# A nanobody against ABC-three component system middle component 8

A tyrosine on a strand, next to a helical patch rich in nonpolar side chains, is the landmark of our site. It belongs to ABC-three component system middle component 8 from Bacillales, and our sequence may be just one domain of that protein.

Here is the target: MLIPHKYMNLEKSVLKMSGSIIEVFLNNKTIEFDYLFKIIERKYGIEIYELFIPSLSLLYCLGKINYIVEEDLLEWRNED

And here is the starting nanobody: EVQLVESGGGLVQAGGSLRLSCVASGIDFDNWFMAWYRQPPGNERDWVATIFGKHTFYADSVKGRFTVSRDNAKNTLYLQMNSLEPEDTATYYCWDLGRSIWGQGTLVTVSS

The predicted pose of the binder on its target:
């Protein structure tokens, strides 16, 4: 376990939020950071302040998204 | 080997300020997601602040007093801590979620 037992619920929450982010990308190839944040905030409320960035980082580490720094855009990666 | 090294901790009087640094050593420093956590003596590790691109997020307990920032050229994450209170006494850790690694921590002690 990379995170202590106390934080096990945090891991489950990160996975759940990552899934919700993936659902947004099903119909959007790119999305502004602030707009994605608002969509997810509507579903998760105040949990977003701790969990959103870890959830994005998980998707980045899995090779599923890119971040375009200059435009503050998130982009879904197509393998093909 | 990739390591995160925190520094800048020490003893400070209440109302004082400290600036913590977290430097990555190794080949692939990635500061997409960097965060500060702290562990007060005898207590659980708590989230403090997070930075991603131009975006920052803070725990309510430190909002307005702490500022997270980074210098990409130096591969360094900072935490500026102002108006310190005894309750801020803790070991402070940086975390790089991209590599799932923690630093060794730097102790901050705030005396009244």
């Amino acid at each position: 376990m990379l995170i202590p037992h106390k934080y096990m619920n945090l891991e489950k929450s990160v996975l759940k939020m990552s899934g919700s982010i993936i659902e947004v990308f099903l119909n959007n190839k790119t999305i502004e950071f602030d707009y994605l944040f608002k969509i997810i905030e509507r579903k998760y409320g105040i949990e977003i302040y701790e969990l959103f960035i870890p959830s994005l980082s998980l998707l980045y580490c899995l090779g599923k998204i890119n971040y375009i720094v200059e435009e503050d855009l998130l982009e879904w990666r197509n393998e093909d | 080997e990739v390591q995160l090294v925190e520094s800048g901790g020490g003893l400070v009087q209440a109302g004082g300020s400290l600036r913590l640094s977290c430097v990555a050593s190794g080949i692939d420093f990635d500061n997409w997601f960097m965060a500060w956590y702290r562990q007060p003596p005898g207590n659980e590790r708590d989230w403090v602040a997070t930075i991603f691109g131009k975006h920052t997020f803070y725990a309510d307990s430190v909002k307005g007093r702490f500022t997270v920032s980074r210098d990409n050229a130096k591969n360094t994450l900072y935490l500026q801590m102002n108006s310190l209170e005894p309750e801020d006494t803790a070991t402070y850790y940086c975390w790089d979620l991209g590599r799932s690694i923690w630093g060794q921590g730097t102790l901050v002690t705030v005396s009244s």

Numbering is sequential along each chain, not by an antibody scheme. Every structure and every effect on binding is a computational judgment of a predicted interface, not a measurement.

At the outset, the binder's CDR2 meets the landmark, target Tyr67, along with Phe33, Ile53 and Asp72. CDR1 and CDR3 rest on the helix running from Ile53 to Tyr60. Each mutant is built from, and compared with, the best design so far, which we call the parent sequence.

## F29L

Binder Phe29, in CDR1, has no steady target contact. When F29L is modeled, the complex is destabilized. No reliable pose emerges, and contacts cannot tell us why, though the ring may support the loop from within.

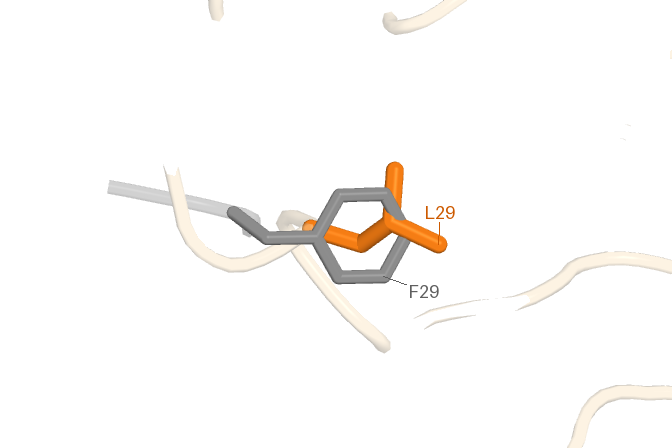
F29L, overlaid on the earlier pose, has no target residue near enough to draw; close-ups show old side chains gray, new ones orange and target residues blue. Each close-up shows one of several predicted models, with close polar atoms joined by dashes; the text follows the consensus of the predictions, so the two can differ.

## G53Y

Binder Gly53, in CDR2, only grazes target Tyr67. G53Y is predicted to make the nanobody bind far better. The new ring lies against target Tyr67 and Val69, probably covering surface that glycine leaves bare, although binder Trp32 loses Tyr67. This becomes the parent sequence.

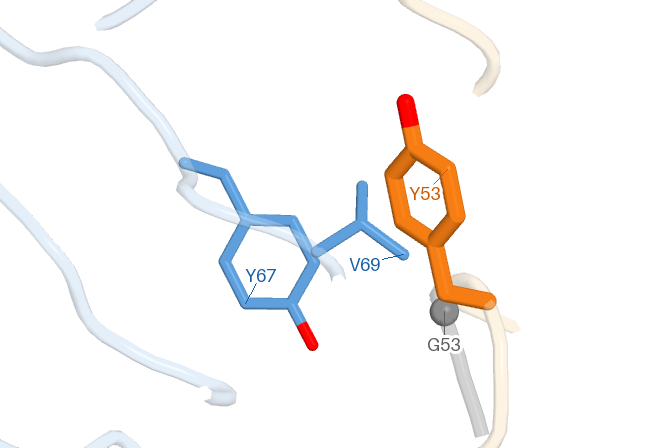
G53Y with target Tyr67 and Val69.

## F52Y/K54R

In CDR2, Phe52 nestles among target Phe33, Ile53 and Tyr67, while Lys54 forms a salt bridge with target Asp72. Once F52Y/K54R is in the sequence, predicted affinity is far lower. The tyrosine keeps the same neighbors. The arginine still touches Asp72 but trades the salt bridge for a hydrogen bond to the target's Val69 backbone. Either mutation could be responsible.

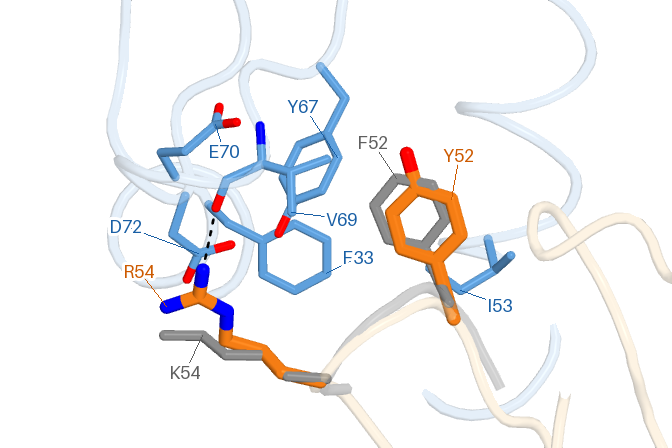
F52Y/K54R with target Phe33, Ile53, Tyr67, Val69 and Asp72.

## F52Y/Y53K

Now F52Y is paired with a lysine in place of binder Tyr53, which covers target Tyr67 and Val69. Modeling this pair greatly destabilizes the complex. The binder finds no convincing pose. Making both positions more polar may suit this surface poorly, but we cannot divide the blame.

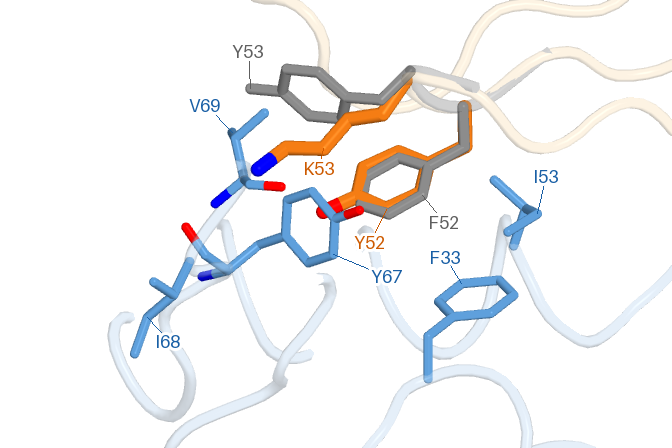
F52Y/Y53K, overlaid on the earlier pose, with target Phe33, Ile53, Tyr67 and Val69.

## F57L

Binder Phe57, in CDR2, spans target Phe33, Phe37, Tyr49 and Ile53. With F57L, the nanobody is expected to bind worse. Leucine keeps the other contacts but loses target Phe33, so the ring's reach seems to matter.

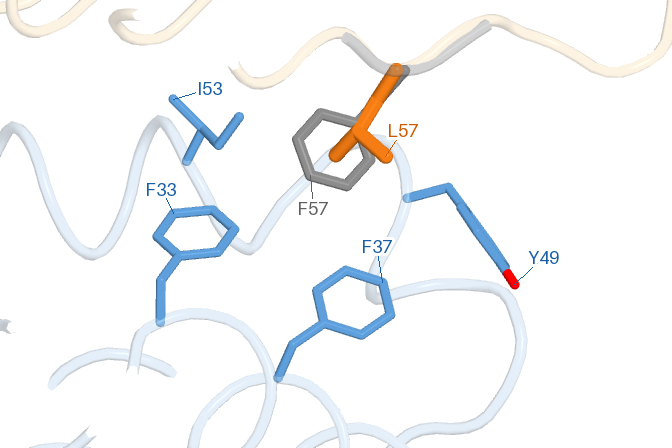
F57L with target Phe33, Phe37, Tyr49 and Ile53.

## F52L

We return to binder Phe52, among target Phe33, Ile53 and Tyr67. With leucine here, computed affinity falls sharply. No dependable pose remains, which suggests that being hydrophobic is not enough and the ring's shape counts.

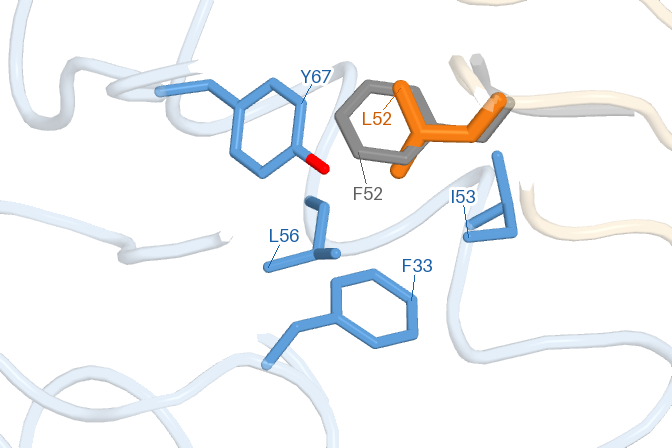
F52L with target Phe33, Ile53, Leu56 and Tyr67.

## N31F

Binder Asn31, in CDR1, touches target Tyr60. When we model N31F, the complex is essentially unaffected. The ring reaches both Tyr60 and Tyr67 of the target, and the contacts do not explain why that earns nothing. We keep asparagine.

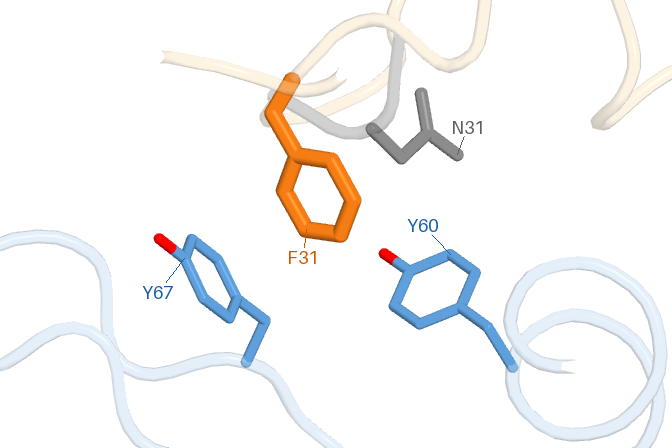
N31F with target Tyr60 and Tyr67, the old binder overlaid on the new pose.

## F52Y

Here F52Y stands alone, adding a hydroxyl to the ring that meets target Phe33, Ile53 and Tyr67. The prediction is that it binds far worse. Those contacts persist, while binder His55 stops packing against target Asp72. The hydroxyl may crowd a snug, nonpolar recess, and this mutation could by itself account for both earlier pairs containing it.

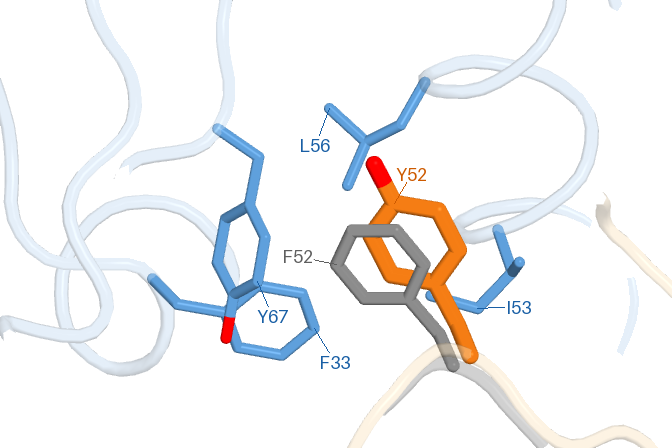
F52Y with target Phe33, Ile53, Leu56 and Tyr67.

## T50R/K54R

Binder Thr50, in CDR2, rests on target Ile53, and Lys54 pairs with target Asp72. Once both are arginine, expected affinity is much lower. The pose shifts, with binder Arg50 touching target Pro54 and hydrogen bonding to the Glu50 backbone. Arg54 again gives up the salt bridge for the Val69 backbone. Bulk at position 50 or the lost charge pair could each contribute.

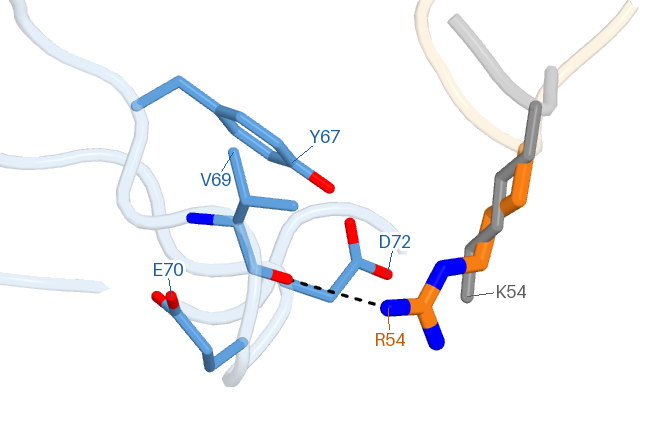
K54R with target Tyr67, Val69, Glu70 and Asp72.

## L97V

Binder Leu97, in CDR3, leans on target Pro54. L97V leaves the modeled complex about as stable as before. Valine has no steady contact, but binder Trp32 picks up target Leu56, Tyr60 and Ile65, perhaps compensating. Leucine stays.

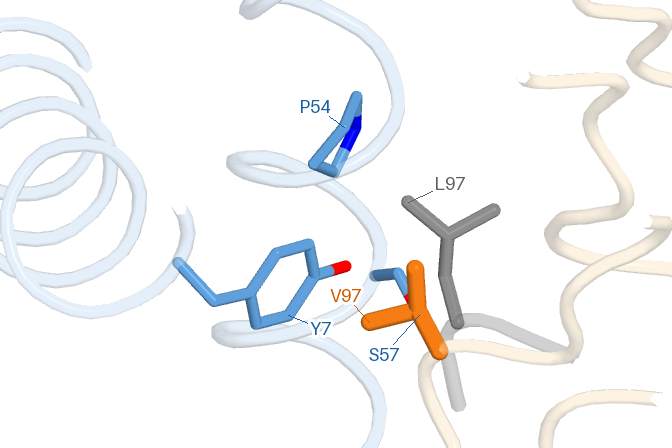
L97V with target Tyr7, Pro54 and Ser57.

## G98K

Binder Gly98, in CDR3, makes a backbone hydrogen bond to target Ser57. G98K is predicted to weaken binding. That bond disappears, the lysine finds no lasting partner, and CDR1 contacts reshuffle. A charged side chain seems to offer this uncharged patch nothing in return.

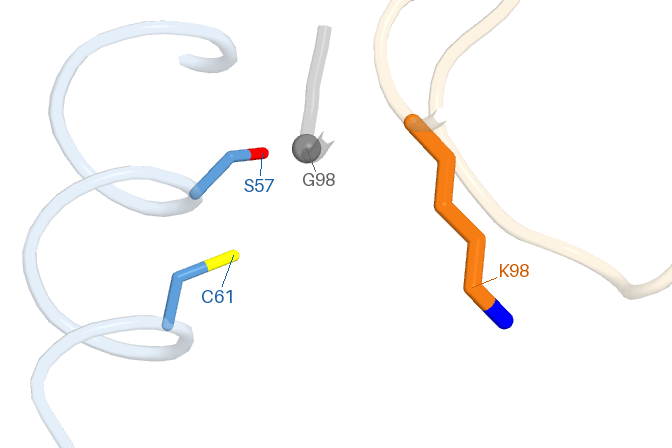
G98K with target Ser57 and Cys61.

## T50I/F57L

Binder Thr50 and Phe57 both touch target Ile53, and Phe57 also reaches the aromatics nearby. With T50I/F57L in place, computed affinity is far lower. There is no trustworthy pose. F57L alone costs less, so the isoleucine probably adds to the damage, at least in this pairing.

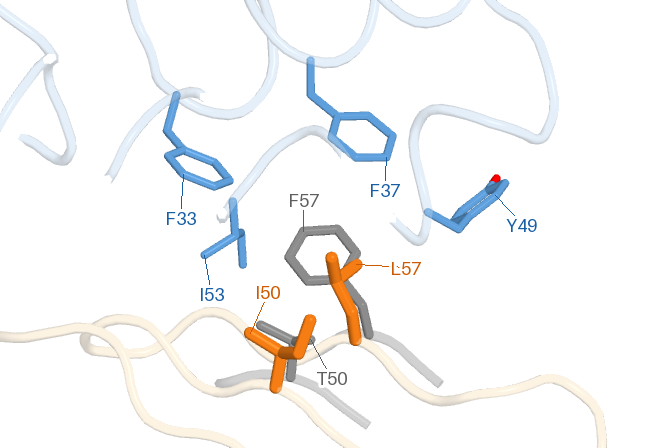
T50I/F57L with target Phe33, Phe37, Tyr49 and Ile53.

## L97I/G98L

In CDR3, Leu97 contacts target Pro54, and the Gly98 backbone bonds to target Ser57. When L97I/G98L is modeled, the complex is stabilized. Isoleucine keeps Pro54, while the new leucine gives up the hydrogen bond and lies across target Ser57, Tyr60 and Cys61. That added nonpolar cover is a plausible reason, though neither mutation is tested alone. Both enter the parent sequence.

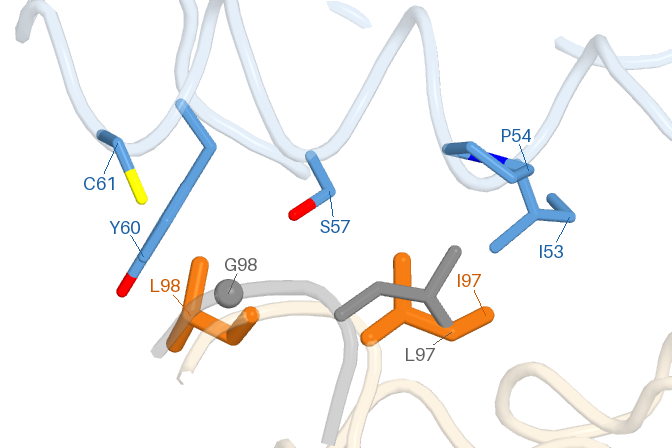
L97I/G98L with target Ile53, Pro54, Ser57, Tyr60 and Cys61.

## W32F

In this parent sequence, the binder's CDR1 residue Trp32 has no steady target contact. With W32F, we expect it to bind about the same. Phenylalanine also stays clear of the target, which likely explains the indifference. Tryptophan remains.

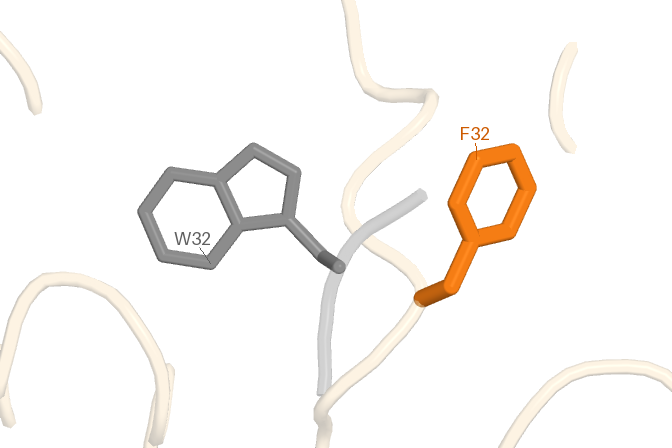
W32F, with no target residue near enough to draw.

## I97W

Binder Ile97 sits against target Pro54. Once I97W is introduced, predicted affinity is roughly unchanged. The larger side chain still packs only on Pro54, so its extra bulk apparently finds little use. We keep isoleucine.

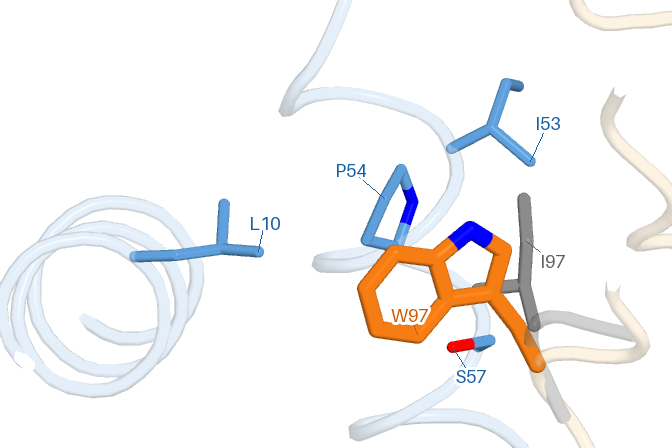
I97W with target Leu10, Ile53, Pro54 and Ser57.

## F33G

The binder's own Phe33, in CDR1, presses on target Ile53, Leu56, Ser57 and Tyr60. Modeling F33G stabilizes the complex. Glycine merely brushes Ile53, but binder Trp32 now packs on target Ser57 and hydrogen bonds to it, and binder Ile97 gains target Ile53. Removing the ring may let its neighbors settle onto the helix. This becomes the parent sequence.

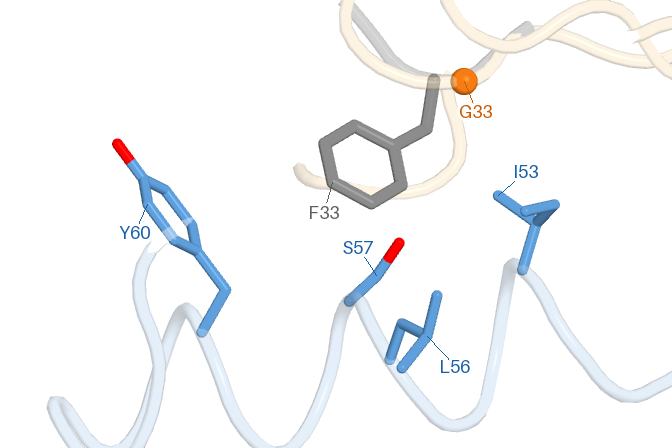
F33G with target Ile53, Leu56, Ser57 and Tyr60.

## Y58L

Binder Tyr58, in CDR2, makes no lasting contact with the target. Y58L is predicted to make little difference to binding. Leucine makes no steady contact either, so the position probably lies outside the interface. Tyrosine stays.

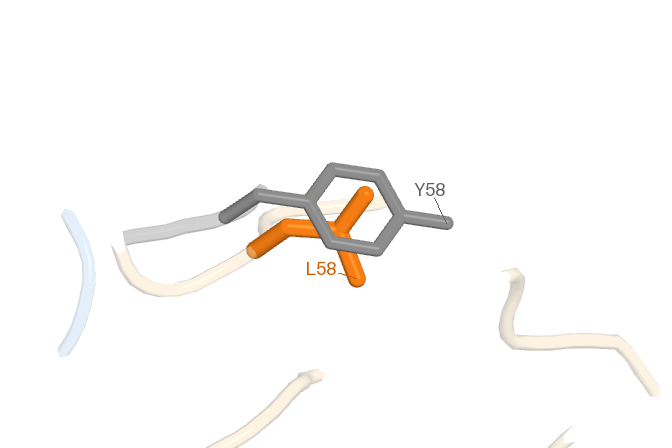
Y58L, with no target residue near enough to draw.

## T50I/F52Y

Binder Thr50 and Phe52 share target Ile53, with Phe52 also meeting target Phe33 and Tyr67. Once T50I/F52Y is in the sequence, computed affinity is lower. Both keep their partners, and the isoleucine adds target Glu50. Binder Asp46 gains a salt bridge to target Lys6 but also approaches the like charge of Glu50. The hydroxyl is again a suspect, although the pair cannot isolate it.

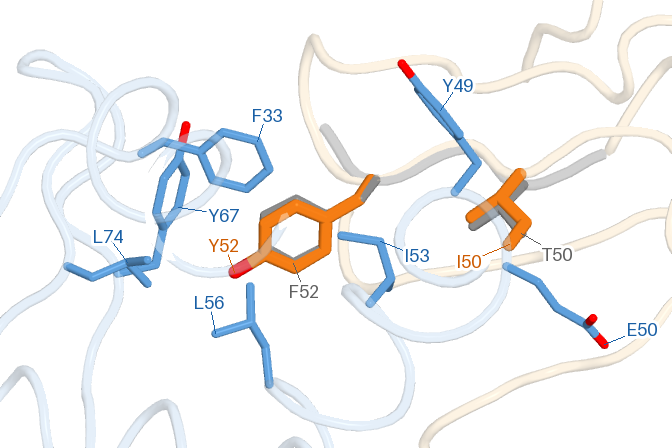
T50I/F52Y with target Phe33, Glu50, Ile53 and Tyr67.

## What this target wants

The best design overall carries F33G/G53Y/L97I/G98L. It has a confidently modeled interface and is predicted to bind far better than the starting nanobody.

Its sequence is: EVQLVESGGGLVQAGGSLRLSCVASGIDFDNWGMAWYRQPPGNERDWVATIFYKHTFYADSVKGRFTVSRDNAKNTLYLQMNSLEPEDTATYYCWDILRSIWGQGTLVTVSS

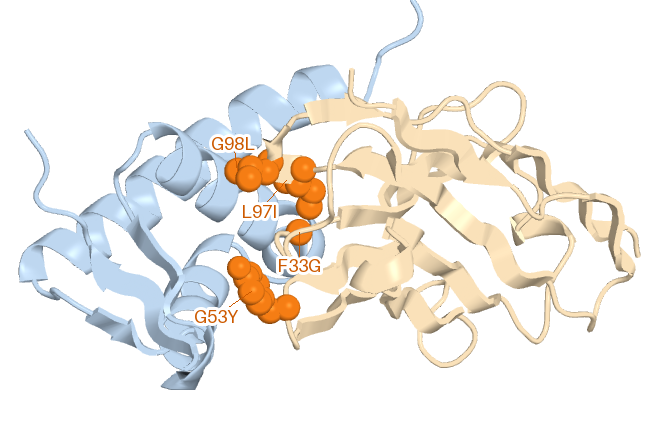
The final complex, with the target pale blue, the binder pale orange and side chains that differ from the start as orange spheres.

The predictions favor an aromatic CDR2. Binder Phe52 fits among target Phe33, Ile53 and Tyr67, binder Tyr53 covers Tyr67 and Val69, and binder Phe57 reaches Phe33, Phe37 and Ile53. Beside them, binder Lys54 and His55 give target Asp72 a salt bridge and a hydrogen bond, and a small Thr50 rests on target Ile53. Framework Tyr37 and Trp47 also meet target Glu50, though neither is varied here.

Along the target helix from Ile53 to Cys61, the models prefer nonpolar CDR3 side chains, Ile97 with Leu98, and glycine at binder position 33, which appears to make room for Trp32. Binder positions 31, 58 and 97 tolerate the single substitutions tried.

The predictions argue against tyrosine or leucine at binder position 52, leucine at 29 or 57, and lysine at 98. Arginine or isoleucine at 50, lysine at 53 and arginine at 54 appear only in unfavorable pairs, so the case against each is less certain.